Side-chain swaps in a nanobody against a monooxygenase

The target was a monooxygenase with this sequence: MGKTFLYTEIQAAVPFDQFDWHQVNTALKTAPGLIRKTWLSGIGTHTIGGFYEFDSAENALAFAQGPFAEEARRAGAPATTRLFDGDIVKDASIDLNSPYYT

The starting nanobody, numbered sequentially rather than by an antibody scheme, was: EVQLVESGGGLVQPGGSLRLSCAASGFTGSIISMAWYRQAPGKGRELVAGIGFMGSTDYADSVKGRFTISRDNAKNTLYLQMNSLRPEDTAVYYCAAKVYYGGRPSGDYEYWGQGTLVTVSS

Folding the sequences together gives this model.
């Protein structure tokens, strides 16, 4: 399976502007198959999240079930992950000027 | 070739401090989780502390409040600050790494250093 989006959200101990994203980005640049990530900061939910583009569902799932799941376990923090097929939605997304299809 | 090399062990009096380091190499293109384990004479190897790529940590109950794990992802170096050391902390300390390759995620720590000896004695 090709282009895959991964949504993550995890309960955060601090707001994003107090979070050391530099160390995390350094690690994420080594993630297999990761094309790009947009960081998310929850409005009213006290969460930090991400919207990731992966080159495959296999790589997206490996990230979600591996290093991300371990982070949530260590933190004792509620977390959500969802995977989405990025190919089947291509035409609809392009029609609304999505940046993920050029 | 993947390698983990520990340093910083030694002899220290009770109540003293030591800082262990682990230099990791050969993990290019991989996200890794890292941990410190220890093994006292005649005992099994036990987890001391672990740290993930986002900086989350966990600790064995016996070291909470005294030991601090940290890592520098840019240098791929793991640290263990050990304060208020006790004779019971005497052990060989091992650096361990778990790798998340493409495909199936690893469940266990696969890579281990040779260990560094910490002796806490009067």
């Amino acid at each position: 399976m090709g282009k895959t989006f991964l949504y993550t959200e995890i309960q955060a101990a601090v707001p994003f502007d107090q979070f050391d994203w530099h160390q995390v980005n350094t690690a994420l640049k080594t993630a297999p198959g990761l094309i790009r990530k947009t960081w998310l900061s929850g409005i009213g939910t006290h969460t930090i999240g991400g919207f990731y583009e992966f080159d495959s569902a296999e790589n997206a799932l490996a990230f979600a079930q591996g290093p991300f799941a371990e982070e949530a376990r260590r933190a004792g923090a509620p977390a959500t992950t969802r995977l989405f097929d990025g190919d089947i939605v291509k035409d609809a997304s392009i029609d609304l000027n999505s940046p993920y299809y050029t | 070739e993947v390698q983990l090399v520990e340093s910083g062990g030694g002899l220290v009096q009770p109540g003293g401090s030591l800082r262990l380091s682990c230099a990791a190499s050969g993990f290019t293109g991989s996200i890794i989780s890292m941990a410190w384990y220890r093994q006292a004479p005649g005992k099994g190897r036990e987890l001391v502390a672990g740290i993930g790529f986002m900086g989350s940590t966990d600790y064995a109950d016996s070291v909470k409040g005294r030991f601090t794990i940290s890592r520098d992802n840019a240098k791929n170096t793991l640290y263990l600050q050990m304060n208020s050391l006790r004779p019971e902390d005497t052990a060989v300390y091992y650096c361990a790494a778990k790798v998340y390759y493409g495909g199936r995620p690893s469940g266990d720590y696969e890579y281990w250093g040779q260990g560094t000896l910490v002796t806490v004695s009067s």

Nothing was measured at the bench; all structures and effects on binding were computed predictions.

The first mutant was Pro105His, in the binder's CDR3, where the proline only grazed the target's Ala62 and Gly66. The calculation had no real preference, so the starting design remained the parent sequence. Histidine made similarly faint contact with target Gln65 and Gly66, probably too little to matter.

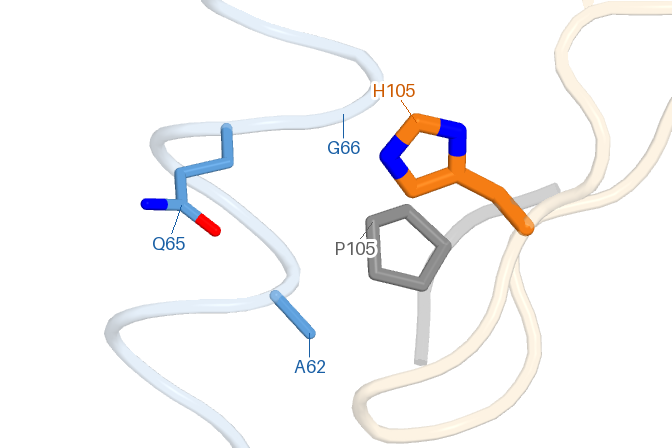
Pro105His is shown with the old side chain in gray, the new one in orange, and target Ala62, Gln65 and Gly66 in blue. Here and below, any dashes link polar atoms that lie close in one sampled model; the description keeps to bonds found in a majority of the models.

In CDR1, Gly29Arg replaced a glycine that lay at the fringe of target Thr30 and Pro32. This came out about level and was set aside. Arginine merely brushed Thr30. The binder's Ser30 gained hydrogen bonds while its Ile31 lost packing, changes that may have cancelled.

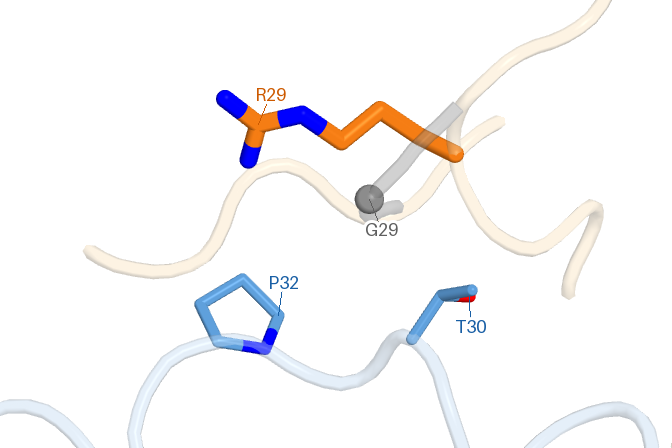
Gly29Arg is shown beside target Thr30 and Pro32.

Ser56Glu took us to CDR2. The serine hydrogen-bonded to target Glu71 through both backbone and side chain, and rested against Glu71, Arg74 and Ala75. The calculation disfavored the swap, and serine stayed. Glutamate kept the packing and the backbone bond but lost the side-chain bond. Exchanging a hydroxyl donor for a negative charge beside Glu71 was the likely cost.

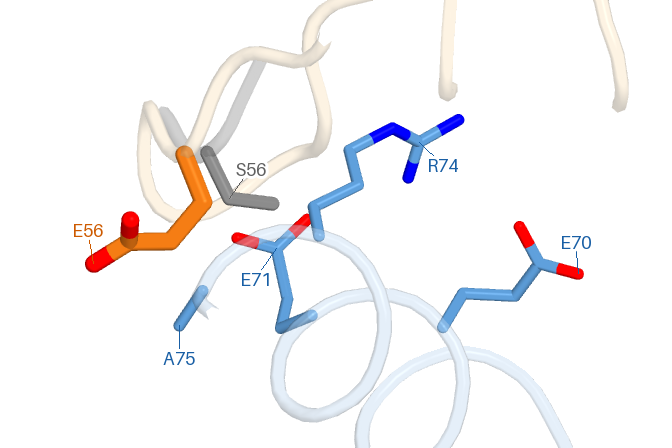
Ser56Glu appears with target Glu70, Glu71, Arg74 and Ala75.

Ser33Asp changed a CDR1 serine that had only slight contact with target Glu70 and Arg74. This mutant was favored by the calculation and became the parent sequence. Aspartate packed against Arg74 and formed a salt bridge with it. It also sat near the like charge of target Glu71, but the attraction apparently outweighed that repulsion.

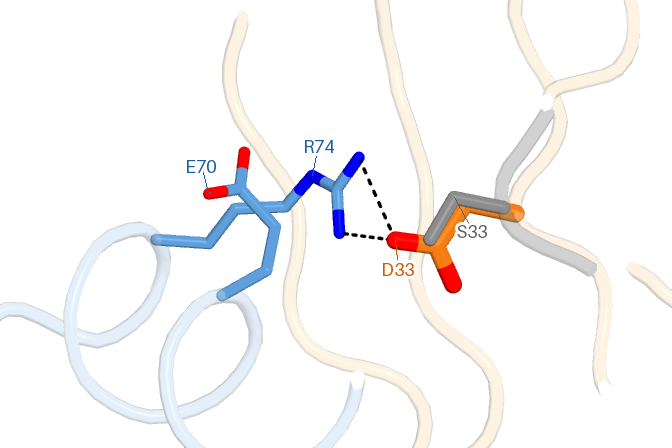
Ser33Asp is drawn with target Glu70 and Arg74.

Next came Met54Phe in CDR2, where methionine lay against target Val24 and Glu71 and made a backbone hydrogen bond to the latter. The swap was strongly disfavored and was dropped. The ring reached target Phe63 and Phe68, but binder residues 53 and 54 both lost their backbone bonds to Glu71. In this parent sequence, fitting the ring seemed to pull the loop off its polar anchor.

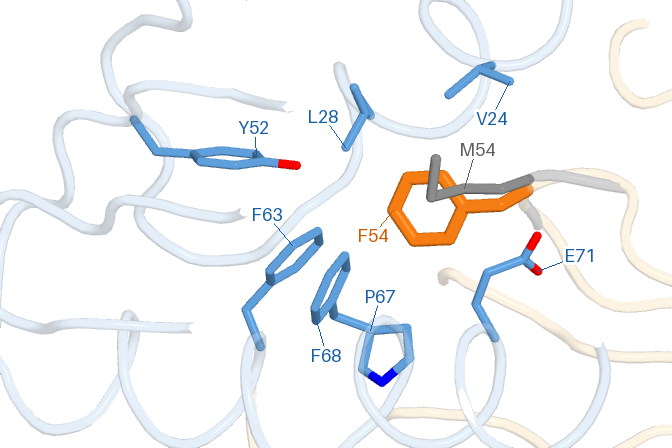
Met54Phe is shown among target Val24, Phe63, Phe68 and Glu71.

Met54Leu exchanged the same methionine, with its hold on target Val24 and Glu71, for a branched side chain. The calculation disfavored it by a wide margin, and methionine remained. Leucine touched target Leu28, Phe63, Phe68 and Glu71, but its backbone bond to Glu71 was gone. Added hydrophobic contact apparently could not pay for that loss.

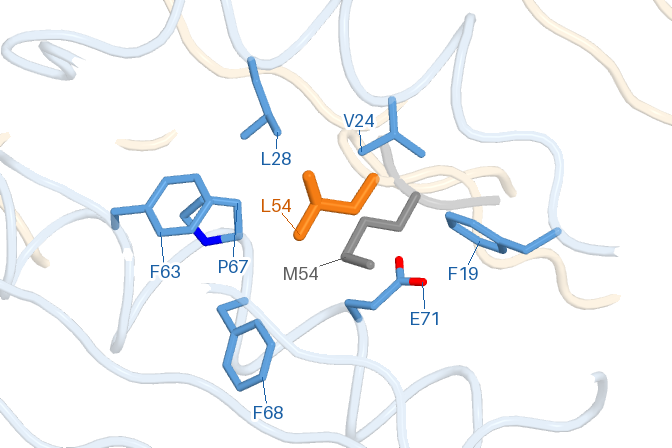
Met54Leu is shown among target Val24, Leu28, Phe63, Phe68 and Glu71.

Back in CDR1, Ile32Tyr replaced an isoleucine that had no consistent contact with the target. The calculation favored this mutant, making it the new parent sequence, with Asp33 retained. Tyrosine lay against target Gly66, Pro67 and Glu70, and covering that stretch of helix may have helped. Contacts also shifted at binder Ser30, Ile31 and Met54, so the benefit need not have come from the ring's own packing.

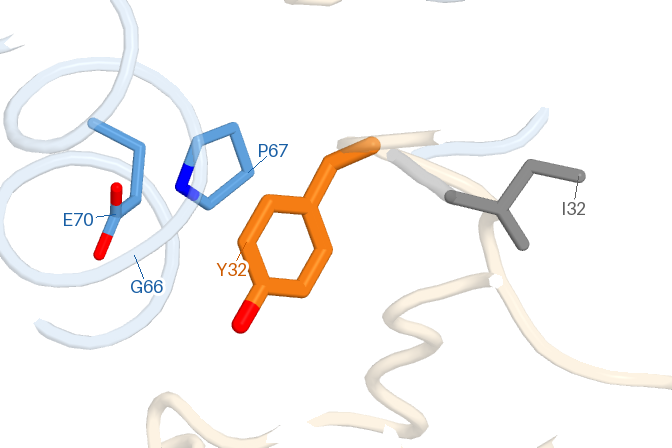
Ile32Tyr appears beside target Gly66, Pro67 and Glu70.

Asp58Leu concerned a CDR2 aspartate that packed against target Arg74 and formed a salt bridge with it. The result was essentially a tie, and aspartate stayed. Leucine preserved the packing without the charge pair, and binder Gly55 gained a backbone bond to target Glu71. With the binder's Asp33 already paired to Arg74, this bridge may have been dispensable.

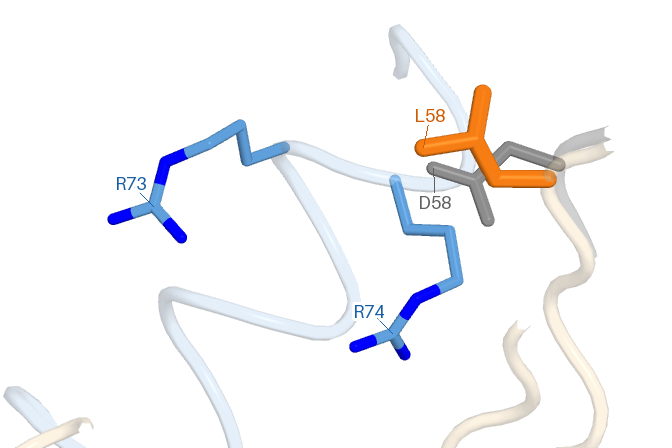
Asp58Leu is drawn with target Arg73 and Arg74.

Ser30Trp put a large ring in place of a CDR1 serine that touched and hydrogen-bonded to target Thr30. It was neither favored nor disfavored, and the parent sequence stood. Tryptophan bonded to the backbone of target Ala27 and spread over Ala27, Thr30, Ala31, Pro32, Phe63 and Pro67. However, the binder's Tyr32 and Tyr100 each gave up some packing, so the ring may have redistributed contact more than it added any.

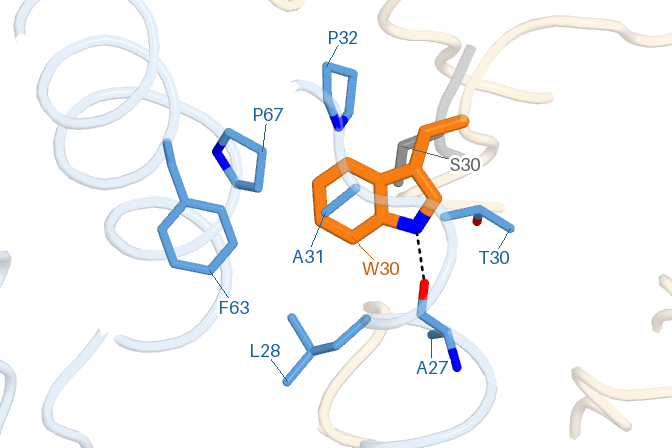
Ser30Trp is shown with target Ala27, Thr30, Ala31, Pro32, Phe63 and Pro67.

In CDR3, Arg104Thr replaced an arginine that skimmed target Ala62 and Gln65. The calculation was indifferent, and the swap was not kept. Threonine skimmed the same residues, suggesting that neither length nor charge mattered much here.

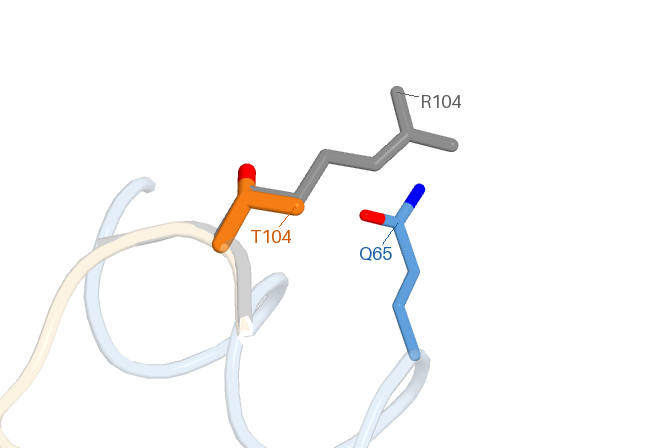
Arg104Thr appears near target Gln65.

Gly55His added a side chain to a CDR2 position that had scarcely touched target Glu71. The mutant ranked alongside the parent sequence, which stayed in place. Histidine reached target Gln23, and binder Asp72 gained a hydrogen bond to that residue too. Such contacts with a polar side chain may have offered little over contact with water.

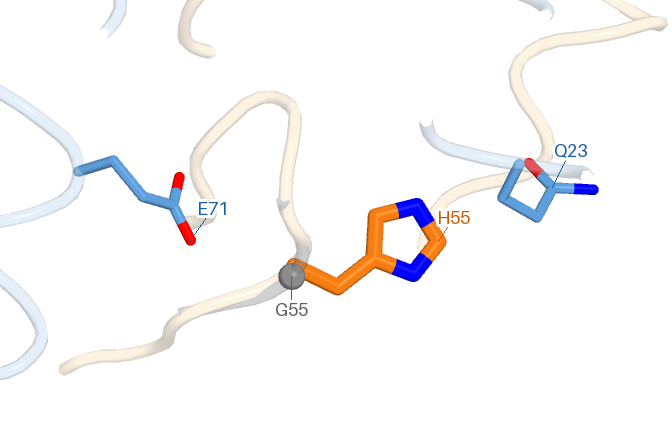
Gly55His is drawn with target Gln23 and Glu71.

Tyr32Val exchanged the CDR1 ring lying on target Gly66, Pro67 and Glu70 for a small, branched hydrophobe. The calculation saw little difference, and tyrosine was retained. Valine had no lasting target contact, but binder Ser30 recovered backbone bonds to target Thr30, and binder Ile31 again touched target Ala31. That alternative seating of the loop may have compensated, although the contacts did not explain why valine matched tyrosine when isoleucine had not.

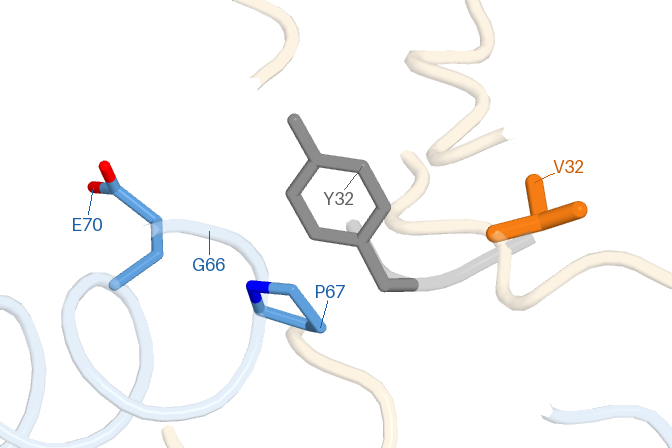
Tyr32Val is shown beside target Gly66, Pro67 and Glu70.

Gly103Asn altered a CDR3 glycine in glancing contact with target Glu58, Asn59 and Ala62. It was disfavored by the calculation and went no further. Asparagine packed against Glu58 and hydrogen-bonded to it, but the binder's Tyr32 and Pro105 both lost their packing against target Gly66. Glycine may have allowed a close-fitting loop shape that asparagine disturbed.

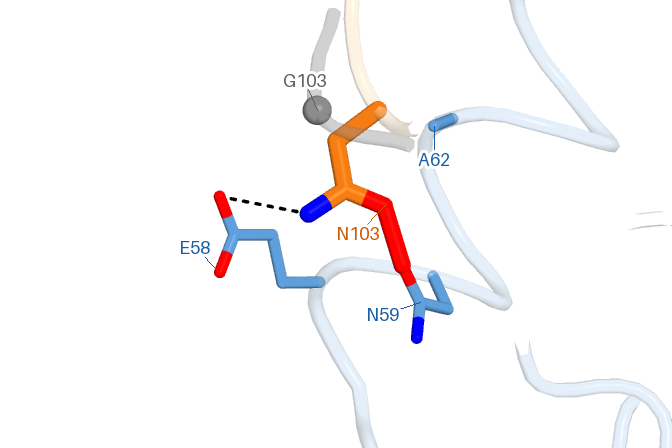
Gly103Asn appears with target Glu58, Asn59 and Ala62.

Tyr32Thr returned to the tyrosine covering target Gly66, Pro67 and Glu70, this time with a small polar residue. The calculation disfavored it, so tyrosine stayed. Threonine touched only Pro67, and although hydrogen bonds appeared elsewhere, binder Met54 and Pro105 lost some packing. Since threonine and valine have nearly the same shape, polarity seemed a likelier cause than size.

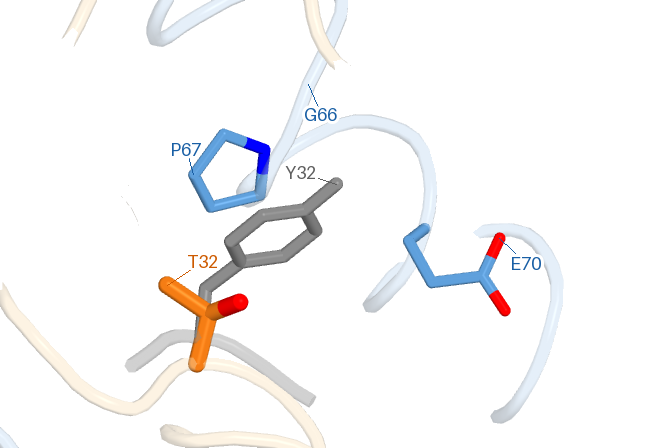
Tyr32Thr is drawn beside target Gly66, Pro67 and Glu70.

Met54Phe was then made in the current parent sequence, where methionine touched target Phe19, Val24 and Glu71 and had its backbone bond to Glu71. The swap was favored by the calculation and carried forward. The ring settled among target Val24, Trp39, Phe63, Phe68 and Glu71, and now binder residues 53 and 54 both kept their backbone bonds to Glu71. The only sequence difference from the earlier Met54Phe mutant was tyrosine at binder position 32. It may have seated the nanobody so that the ring could enter this aromatic pocket with the loop still anchored.

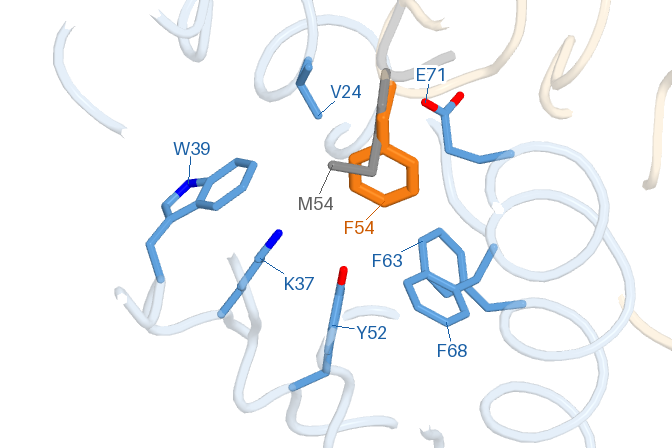
Met54Phe is shown among target Val24, Trp39, Phe63, Phe68 and Glu71.

Next door in CDR2, Phe53Arg replaced a ring that rested on target Ala27, Leu28, Phe63 and Pro67, at a position whose backbone bonded to Glu71. The calculation disfavored this heavily, and it was discarded. The mutant could not be placed reliably on the target, leaving no new contacts to describe. Presumably this nonpolar patch could not accommodate a buried charge.

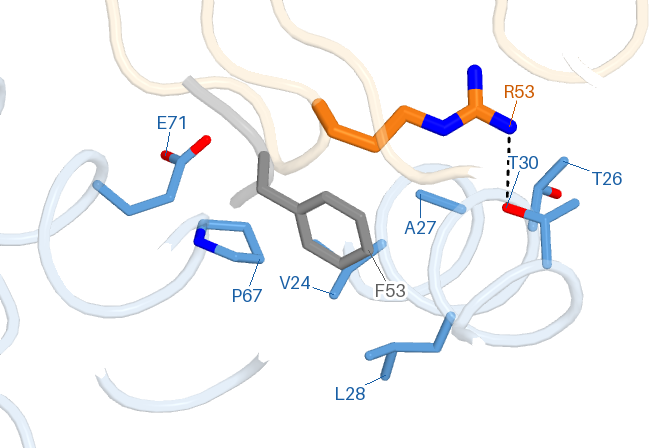
Phe53Arg appears with target Ala27, Leu28, Pro67 and Glu71.

Arg104Ser shortened the CDR3 arginine, which by then only brushed target Gln65. The outcome was about even, leaving the parent sequence unchanged. Serine brushed Gln65 as well, consistent with a peripheral position that contributed little.

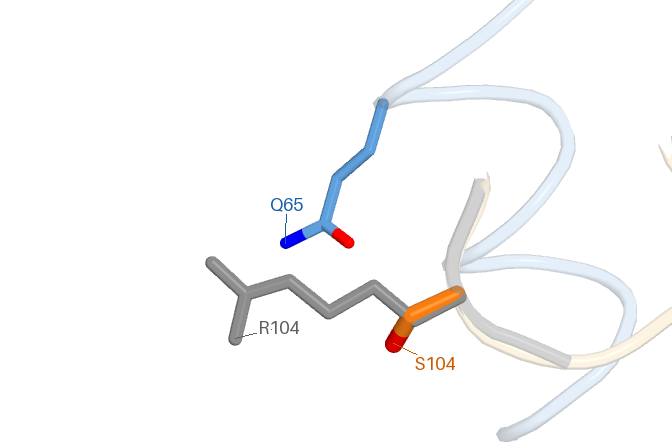
Arg104Ser is drawn near target Gln65.

Tyr100Phe removed the hydroxyl from a CDR3 ring nestled against target Pro32, Ala62, Phe63 and Pro67. This mutant was disfavored by the calculation, and tyrosine was kept. Phenylalanine touched the very same residues, so the contacts did not explain the difference.

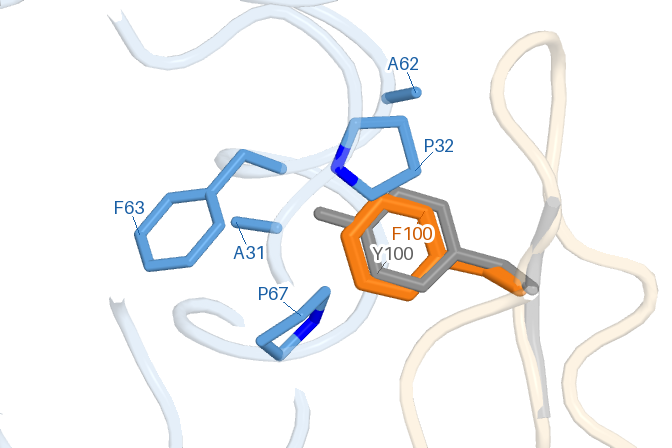
Tyr100Phe is shown with target Pro32, Ala62, Phe63 and Pro67.

The best design of the series was therefore Ile32Tyr+Ser33Asp+Met54Phe. The calculation favored it greatly over the start, and its interface was predicted with confidence.

Its sequence was: EVQLVESGGGLVQPGGSLRLSCAASGFTGSIYDMAWYRQAPGKGRELVAGIGFFGSTDYADSVKGRFTISRDNAKNTLYLQMNSLRPEDTAVYYCAAKVYYGGRPSGDYEYWGQGTLVTVSS

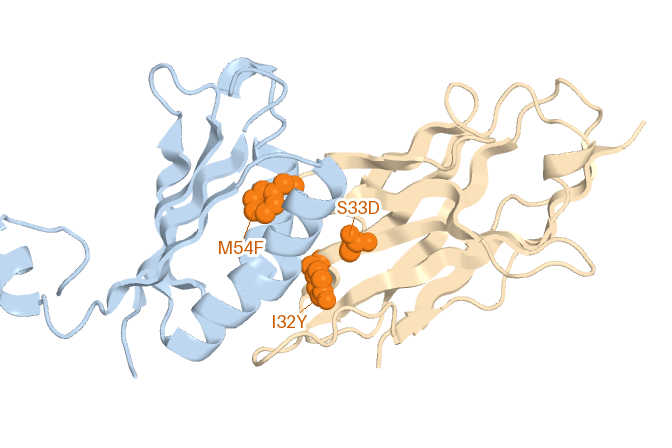
The whole final complex is shown with the target in pale blue, the binder in pale orange, and the side chains that differ from the start as orange spheres.

So what did this target want from a binder? At the center, the predictions favored phenylalanines at binder positions 53 and 54, covering the target's nonpolar surface around Val24, Leu28, Trp39, Phe63 and Phe68, provided their backbone bonds to Glu71 survived. Beside them, they favored a small hydrogen-bond donor, binder Ser56, for target Glu71, and an acid, binder Asp33, for target Arg74. Around target Pro67, they preferred tyrosine to phenylalanine at binder position 100, and tyrosine at position 32, where valine did about as well. The modelled interface also paired binder Lys98 with target Glu70, binder Asn73 with target Gln23, and binder Tyr109 with target Arg74, though no swap tested these.

The predictions argued against arginine at binder position 53, glutamate at 56, threonine at 32, asparagine in place of Gly103, and any packing at 54 bought at the expense of backbone bonds. They were indifferent to the swaps tried at 29, 30, 55, 58, 104 and 105, even some that added contact. Overall, they favored new contacts that left the central anchors intact, and whether a side chain managed that could depend on a residue in another loop.